The surface this nanobody covers lies on the B5 domain of the phenylalanine--tRNA ligase beta subunit from Mycoplasmoides gallisepticum. It combines a helical face, bearing both acidic and nonpolar side chains, with neighboring loops, one of which presents a phenylalanine. The structures and changes in binding described here are all predicted, and none is measured.

The target sequence is EYHQQVKVNYDKIRSLLGSMNYLPDAMIQKSLTDLGFLVEDDLVYVPSYRNDIYNWQDLVEELLKILNINLFQP

The starting nanobody is QVQLQESGGGLVEAGGSLRLSCLGSGLISDLLTTGWFRQAPGKEREFVASITRRGRLINYADSVKGRFTISRDNAKNTVYLQMSSLKPEDTAVYYCAGRDLDANRVWGQGTQVTVSS

Backbone model:
């Protein structure tokens, strides 16, 4: 069901999303949960059907997609 | 520190095609997002297209949707911009840009694209 775990740093994630002060941990966690991940504090468990998630950078890409963030637009 | 070098610019007739390449001096997959901007004389630099490190999210400016395709080949350490159905208004200096994992933005030096009527 879940075969991997990935440790994340929410401040680092917010920095990369461009959302340093207005995206609380709970909203990041909800976004990950909506994508099918199991989230326990800073540990994110990867569903066995996601063979394309290896590290926290992959999770940031998923967050960019679900939040529709274009990092090159002001 | 990844440095970016564009190539493939030149003179092309309207309706023609051109492929731009962006080569990294370090691993381009170390950038979270890589993309293209362009700047015509007297105009501000504008976003053209972007692709994330694994290609999960691709974005285009409305003005190029359906005509330009961004892609990546990590084995060649390169991001491409395939431009088709070119118009004179596409004439600009095209810059490769990246956003690294420390949220820094990096820029290439630019390559000139000129579309003649």

Residues are numbered sequentially along each chain, without an antibody numbering scheme. In the starting model, the target's Phe72 is surrounded by the binder's Thr33, Phe37, Phe47, Ser50, Ala97, Arg99 and Arg105. Arginines in CDR2 form salt bridges with the target's Asp52, Asp58, Glu61 and Glu62, while Asp102 in CDR3 pairs with the target's Lys12. Each mutation is made in the binder, on the running best, which at first is the starting design.

I'd call Leu32 to Val a loser for predicted binding. This CDR1 leucine rests against the target's Leu16, Val60, Leu64 and Leu71, and the mutant has no reliable pose. Valine is still nonpolar but is shorter, so it probably cannot span that patch.

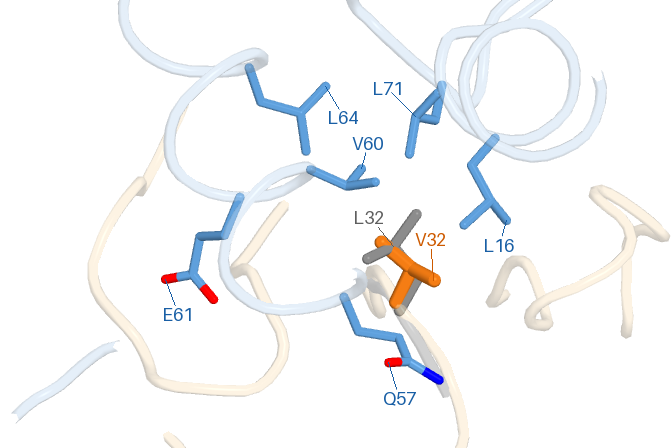
Leu32 to Val near the target's Leu16, Val60, Leu64 and Leu71, with the old side chain gray, the new one orange and target residues blue. Here and below, any dashes link polar atoms that lie close in one sampled model; the description keeps to bonds found in a majority of the models.

For Thr33 to Asp, the predicted outcome is a loss of affinity. Thr33, also in CDR1, lies against the target's Phe72, and with aspartate the complex cannot be modelled confidently. A carboxylate is likely a poor replacement for threonine's methyl group beside an aromatic ring.

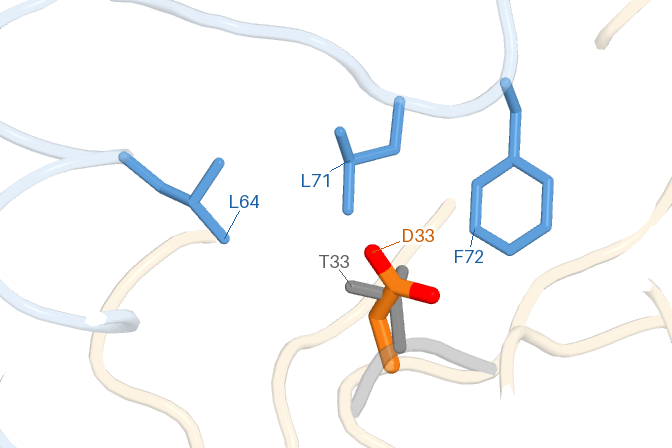
Thr33 to Asp, with the target's Leu64, Leu71 and Phe72.

Thr33 to Asn is predicted to be strongly unfavorable for binding. The contact with the target's Phe72 gives way to an uncertain pose. Since asparagine is neutral, charge cannot be the whole explanation, and threonine's compact, partly nonpolar shape may be what matters.

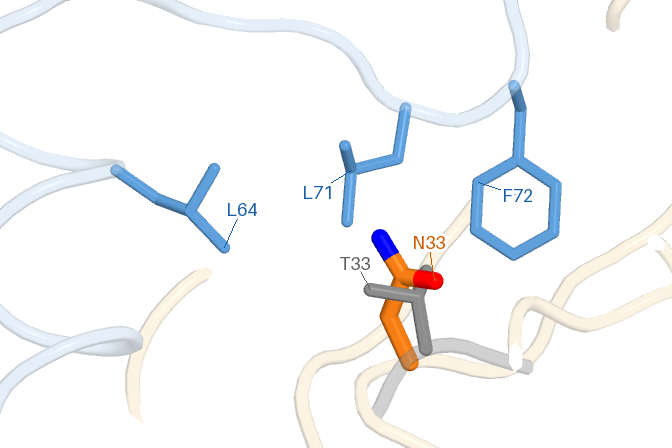
Thr33 to Asn, with the target's Leu64, Leu71 and Phe72.

On a quick look at the prediction, Leu32 to Tyr seems to hurt binding. No dependable arrangement replaces leucine's contacts with the target's nonpolar patch. With both a smaller and a larger side chain doing worse, the site appears to select for fit.

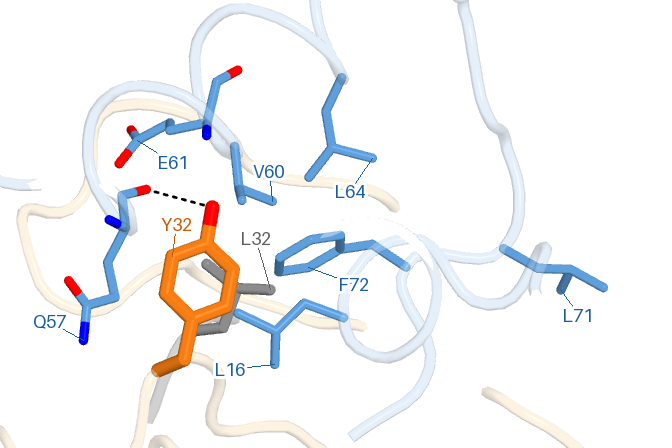
Leu32 to Tyr among the target's Leu16, Val60, Leu64, Leu71 and Phe72.

Predicted binding after Leu57 to Glu is sharply reduced. This CDR2 leucine touches the target's Leu64, whereas the mutant cannot be placed with confidence. Glutamate would put a charge against a nonpolar side chain, on a helix that is already acidic.

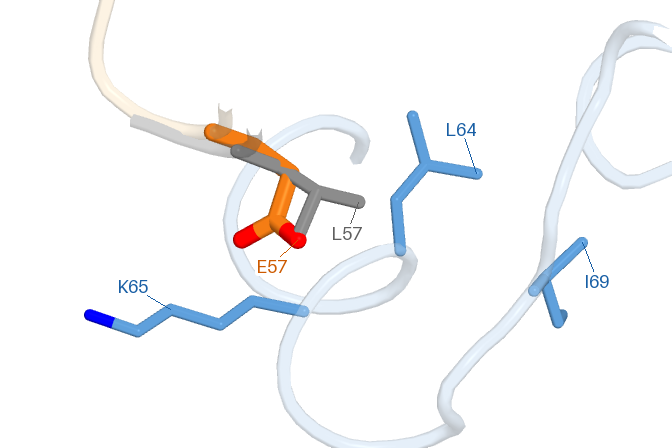
Leu57 to Glu, with the target's Leu64, Lys65 and Ile69.

The modelled interface after Leu32 to Asp is plausibly less stable. The pose is again unresolved. Covering the target's leucines and Val60 with a carboxylate would presumably cost hydration and return little nonpolar contact.

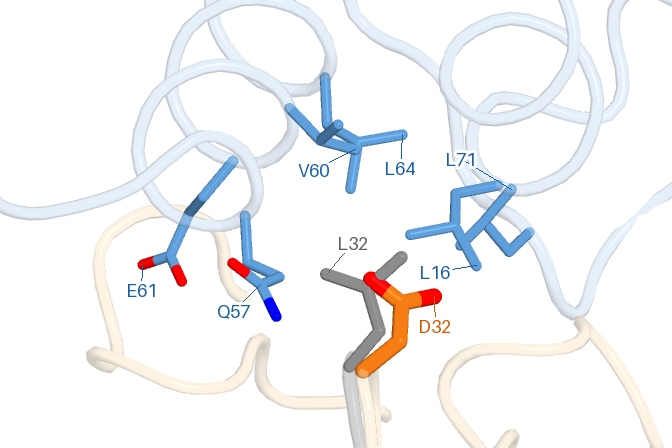
Leu32 to Asp, facing the target's Leu16, Val60, Leu64 and Leu71.

I'd call Thr34 to Val neutral for predicted binding. Both side chains only graze the target's Phe72 from CDR1. They are nearly the same shape, which suggests that the hydroxyl contributes little. The mutation is not kept, and the starting design remains the running best.

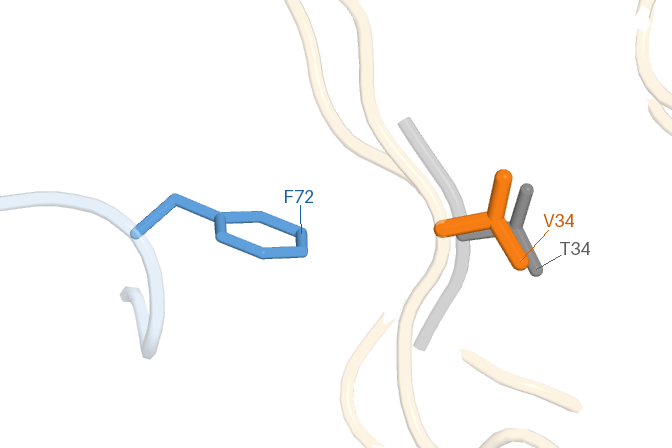
Thr34 to Val, with the target's Phe72.

For Leu57 to Tyr, the predicted outcome is a gain of affinity. Tyrosine retains leucine's contact with the target's Leu64, extends to Lys65 and Asn68, and forms a hydrogen bond with Asn68. A broad ring with a polar tip seems suited to this border between nonpolar and polar surface. The mutant becomes the running best.

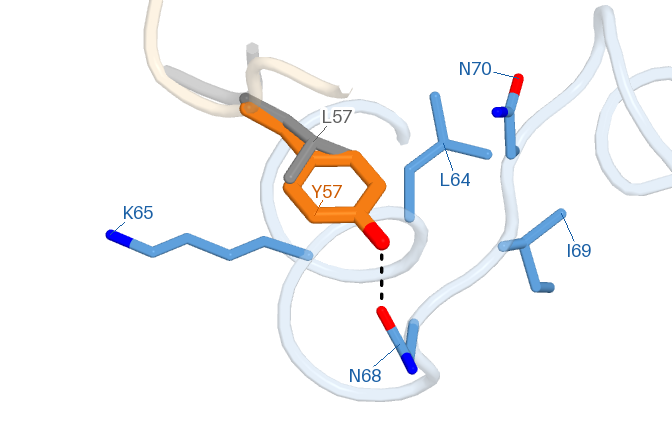
Leu57 to Tyr, with the target's Leu64, Lys65, Asn68, Ile69 and Asn70.

Asn59 to Arg is computed to be highly unfavorable for binding. Asn59 in CDR2 sits against the target's Asn70, and the arginine mutant yields no trustworthy complex. The long, charged side chain may have too little room beside this loop.

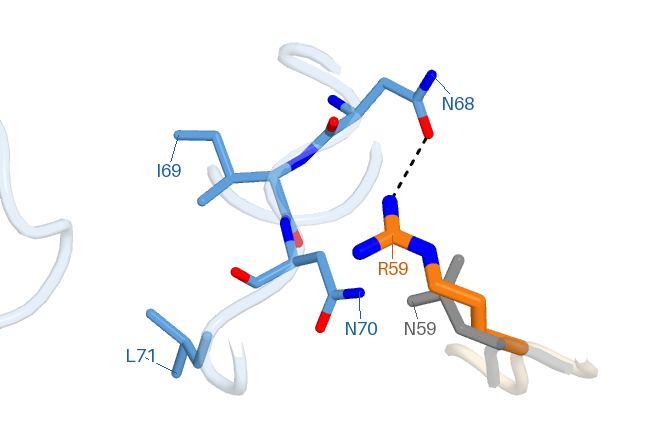
Asn59 to Arg, beside the target's Asn68, Ile69, Asn70 and Leu71.

At first glance, Ser50 to Arg seems to hurt predicted binding badly. The small CDR2 serine lines the site that receives the target's Phe72, and the mutant has no settled pose. Arginine probably takes up space that the ring needs.

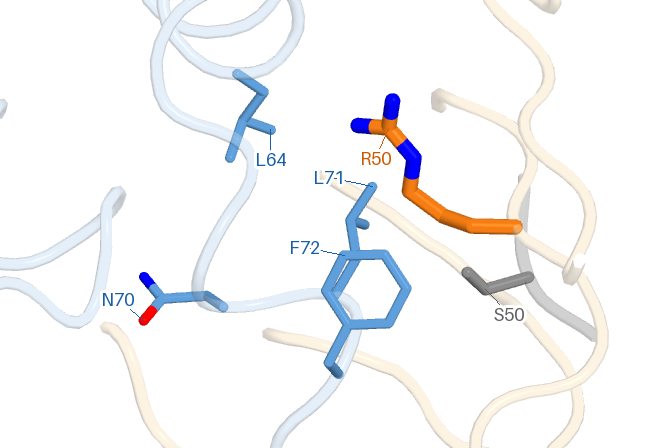
Ser50 to Arg, with the target's Leu64, Asn70, Leu71 and Phe72.

Computed binding after Gly35 to Asp is greatly reduced. The CDR1 glycine makes only glancing contact with the target's Phe72, yet aspartate leaves the docking uncertain. The absence of a side chain may be useful here, since a new one would add bulk and charge near the ring.

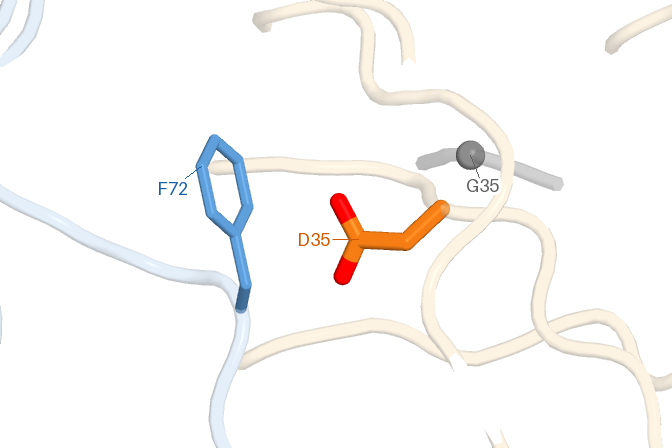
Gly35 to Asp, with the target's Phe72.

The modelled interface after Tyr57 to Pro is plausibly much less stable. Proline cannot be expected to reproduce tyrosine's reach across the target's Leu64, Lys65 and Asn68, or its hydrogen bond, and no convincing pose emerges. Its constrained backbone may also distort CDR2. Tyr57 stays.

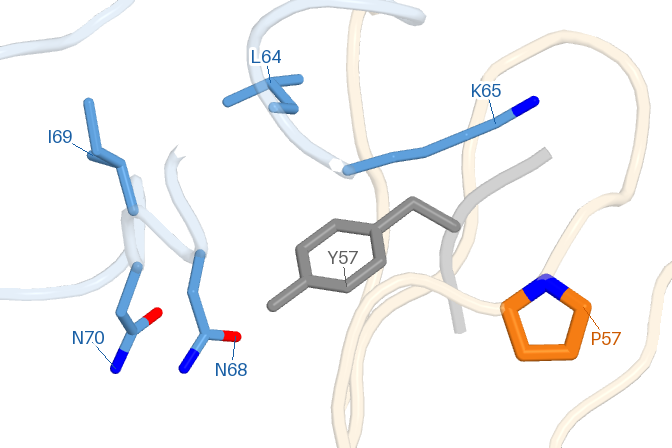
Tyr57 to Pro, with the target's Leu64, Lys65, Asn68, Ile69 and Asn70.

I'd call Asp100 to Glu a heavy loser for predicted binding. This CDR3 aspartate scarcely reaches the target's Leu16, and glutamate keeps its charge, yet the mutant lacks a reliable pose. The contacts do not explain so large an effect.

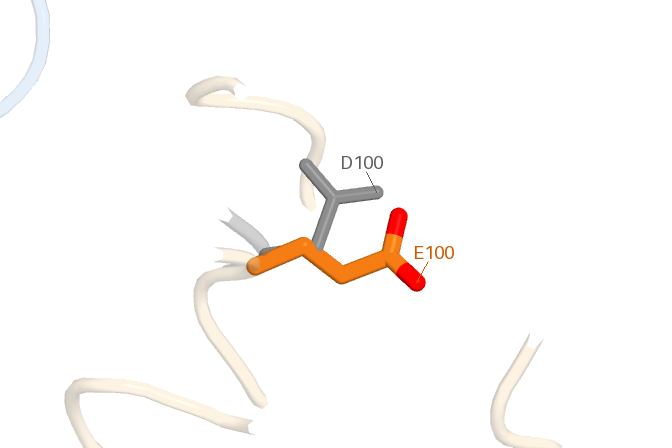
Asp100 to Glu, with no target residue close enough to be drawn.

For Leu32 to Asn, the predicted outcome is a large loss of affinity. Asparagine is close to leucine in size, but brings a polar amide to the target's nonpolar patch, and the pose becomes doubtful. Taken together, the substitutions here suggest that both leucine's shape and its hydrophobicity count.

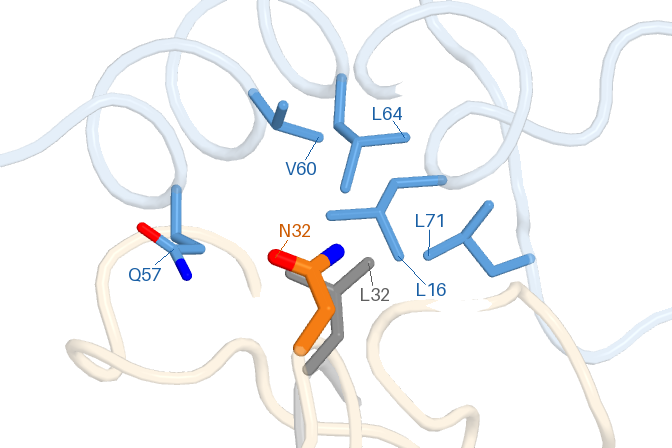
Leu32 to Asn, facing the target's Leu16, Val60, Leu64 and Leu71.

Arg54 to Gly is predicted to be favorable for binding. The CDR2 arginine touches the target's Tyr54, Asp58 and Glu61 and forms a salt bridge with Asp58. Glycine keeps only the backbone hydrogen bond to Glu61, while elsewhere the binder's Arg99 gains contact with the target's Leu71. The lost contacts do not account for the improvement, though glycine may relax the loop or ease crowding between the binder's Arg53 and Arg56. Gly54 joins Tyr57 in the running best.

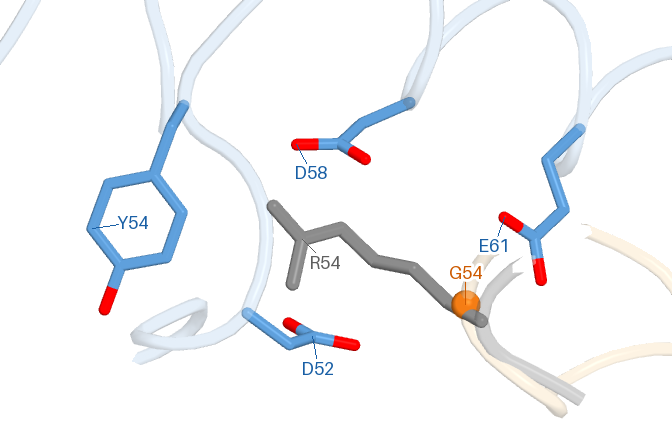
Arg54 to Gly, with the target's Asp52, Tyr54, Asp58 and Glu61.

On a brief reading of the prediction, Thr34 to Leu seems to hurt binding severely. Threonine only brushes the target's Phe72, but with leucine the complex is no longer confidently modelled. Since valine is tolerated, the likely problem is leucine's greater size or different branching.

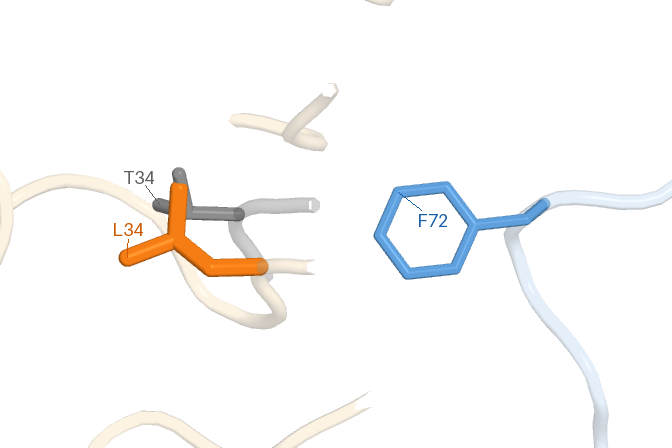
Thr34 to Leu, with the target's Phe72.

Predicted binding after Arg105 to Met is greatly improved. At this CDR3 position, methionine keeps the contact with the target's Phe72 but gives up arginine's hydrogen bond to the Leu71 backbone. Elsewhere, the binder's Tyr57 gains contact with the target's Ile69 and a hydrogen bond to its backbone. The binder's Arg56 trades its salt bridge with the target's Asp58 for a hydrogen bond to that residue's backbone, and Arg99 loses contact with the target's Leu71. A flexible, uncharged neighbor plausibly suits Phe72 better, although these distant shifts may contribute. The mutation is kept.

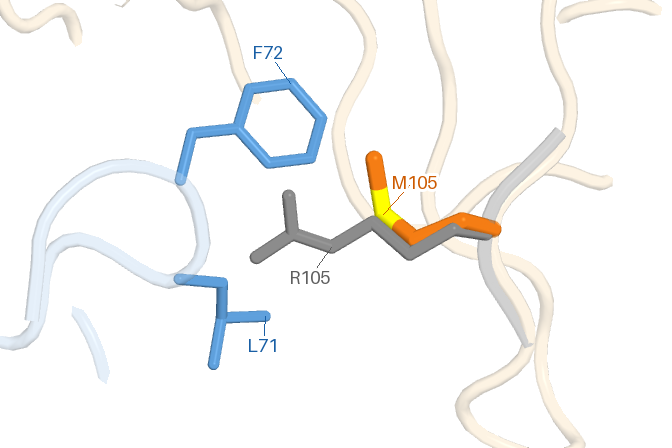
Arg105 to Met, with the target's Leu71 and Phe72.

The best design overall carries Leu57 to Tyr, Arg54 to Gly and Arg105 to Met. It has a confidently modelled interface and is predicted to bind far better than the starting nanobody.

Its sequence is QVQLQESGGGLVEAGGSLRLSCLGSGLISDLLTTGWFRQAPGKEREFVASITRGGRYINYADSVKGRFTISRDNAKNTVYLQMSSLKPEDTAVYYCAGRDLDANMVWGQGTQVTVSS

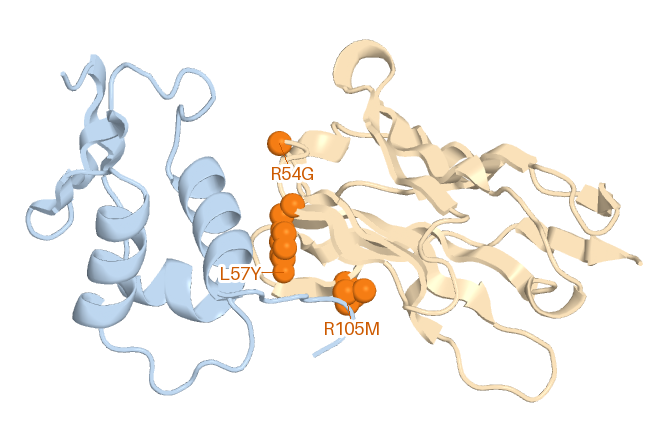
The whole final complex, with the target pale blue, the binder pale orange and side chains that differ from the start as orange spheres.

The predictions favor a binder that gives the target's Phe72 a close, largely nonpolar enclosure. Here that means Thr33, Phe37, Phe47 and Met105, with the small Ser50 and Gly35 apparently leaving room for the ring. They favor leucine at binder position 32, against the target's Val60 and Leu64, and tyrosine at 57, reaching from the target's Leu64 to Ile69. In the final model, the binder's Arg53 and Arg56 serve the acidic patch, Thr52 and the CDR2 backbone form hydrogen bonds with the target's Glu61, and Asp102 pairs with the target's Lys12. Not every salt bridge is worth keeping, since glycine is preferred to arginine at binder position 54.

The predictions disfavor aspartate or asparagine at binder positions 32 and 33, a smaller or larger side chain at 32, and glutamate or proline at 57. They also argue against added bulk at 34, 35, 50 and 59 and against lengthening Asp100, so even positions that scarcely touch the target deserve care.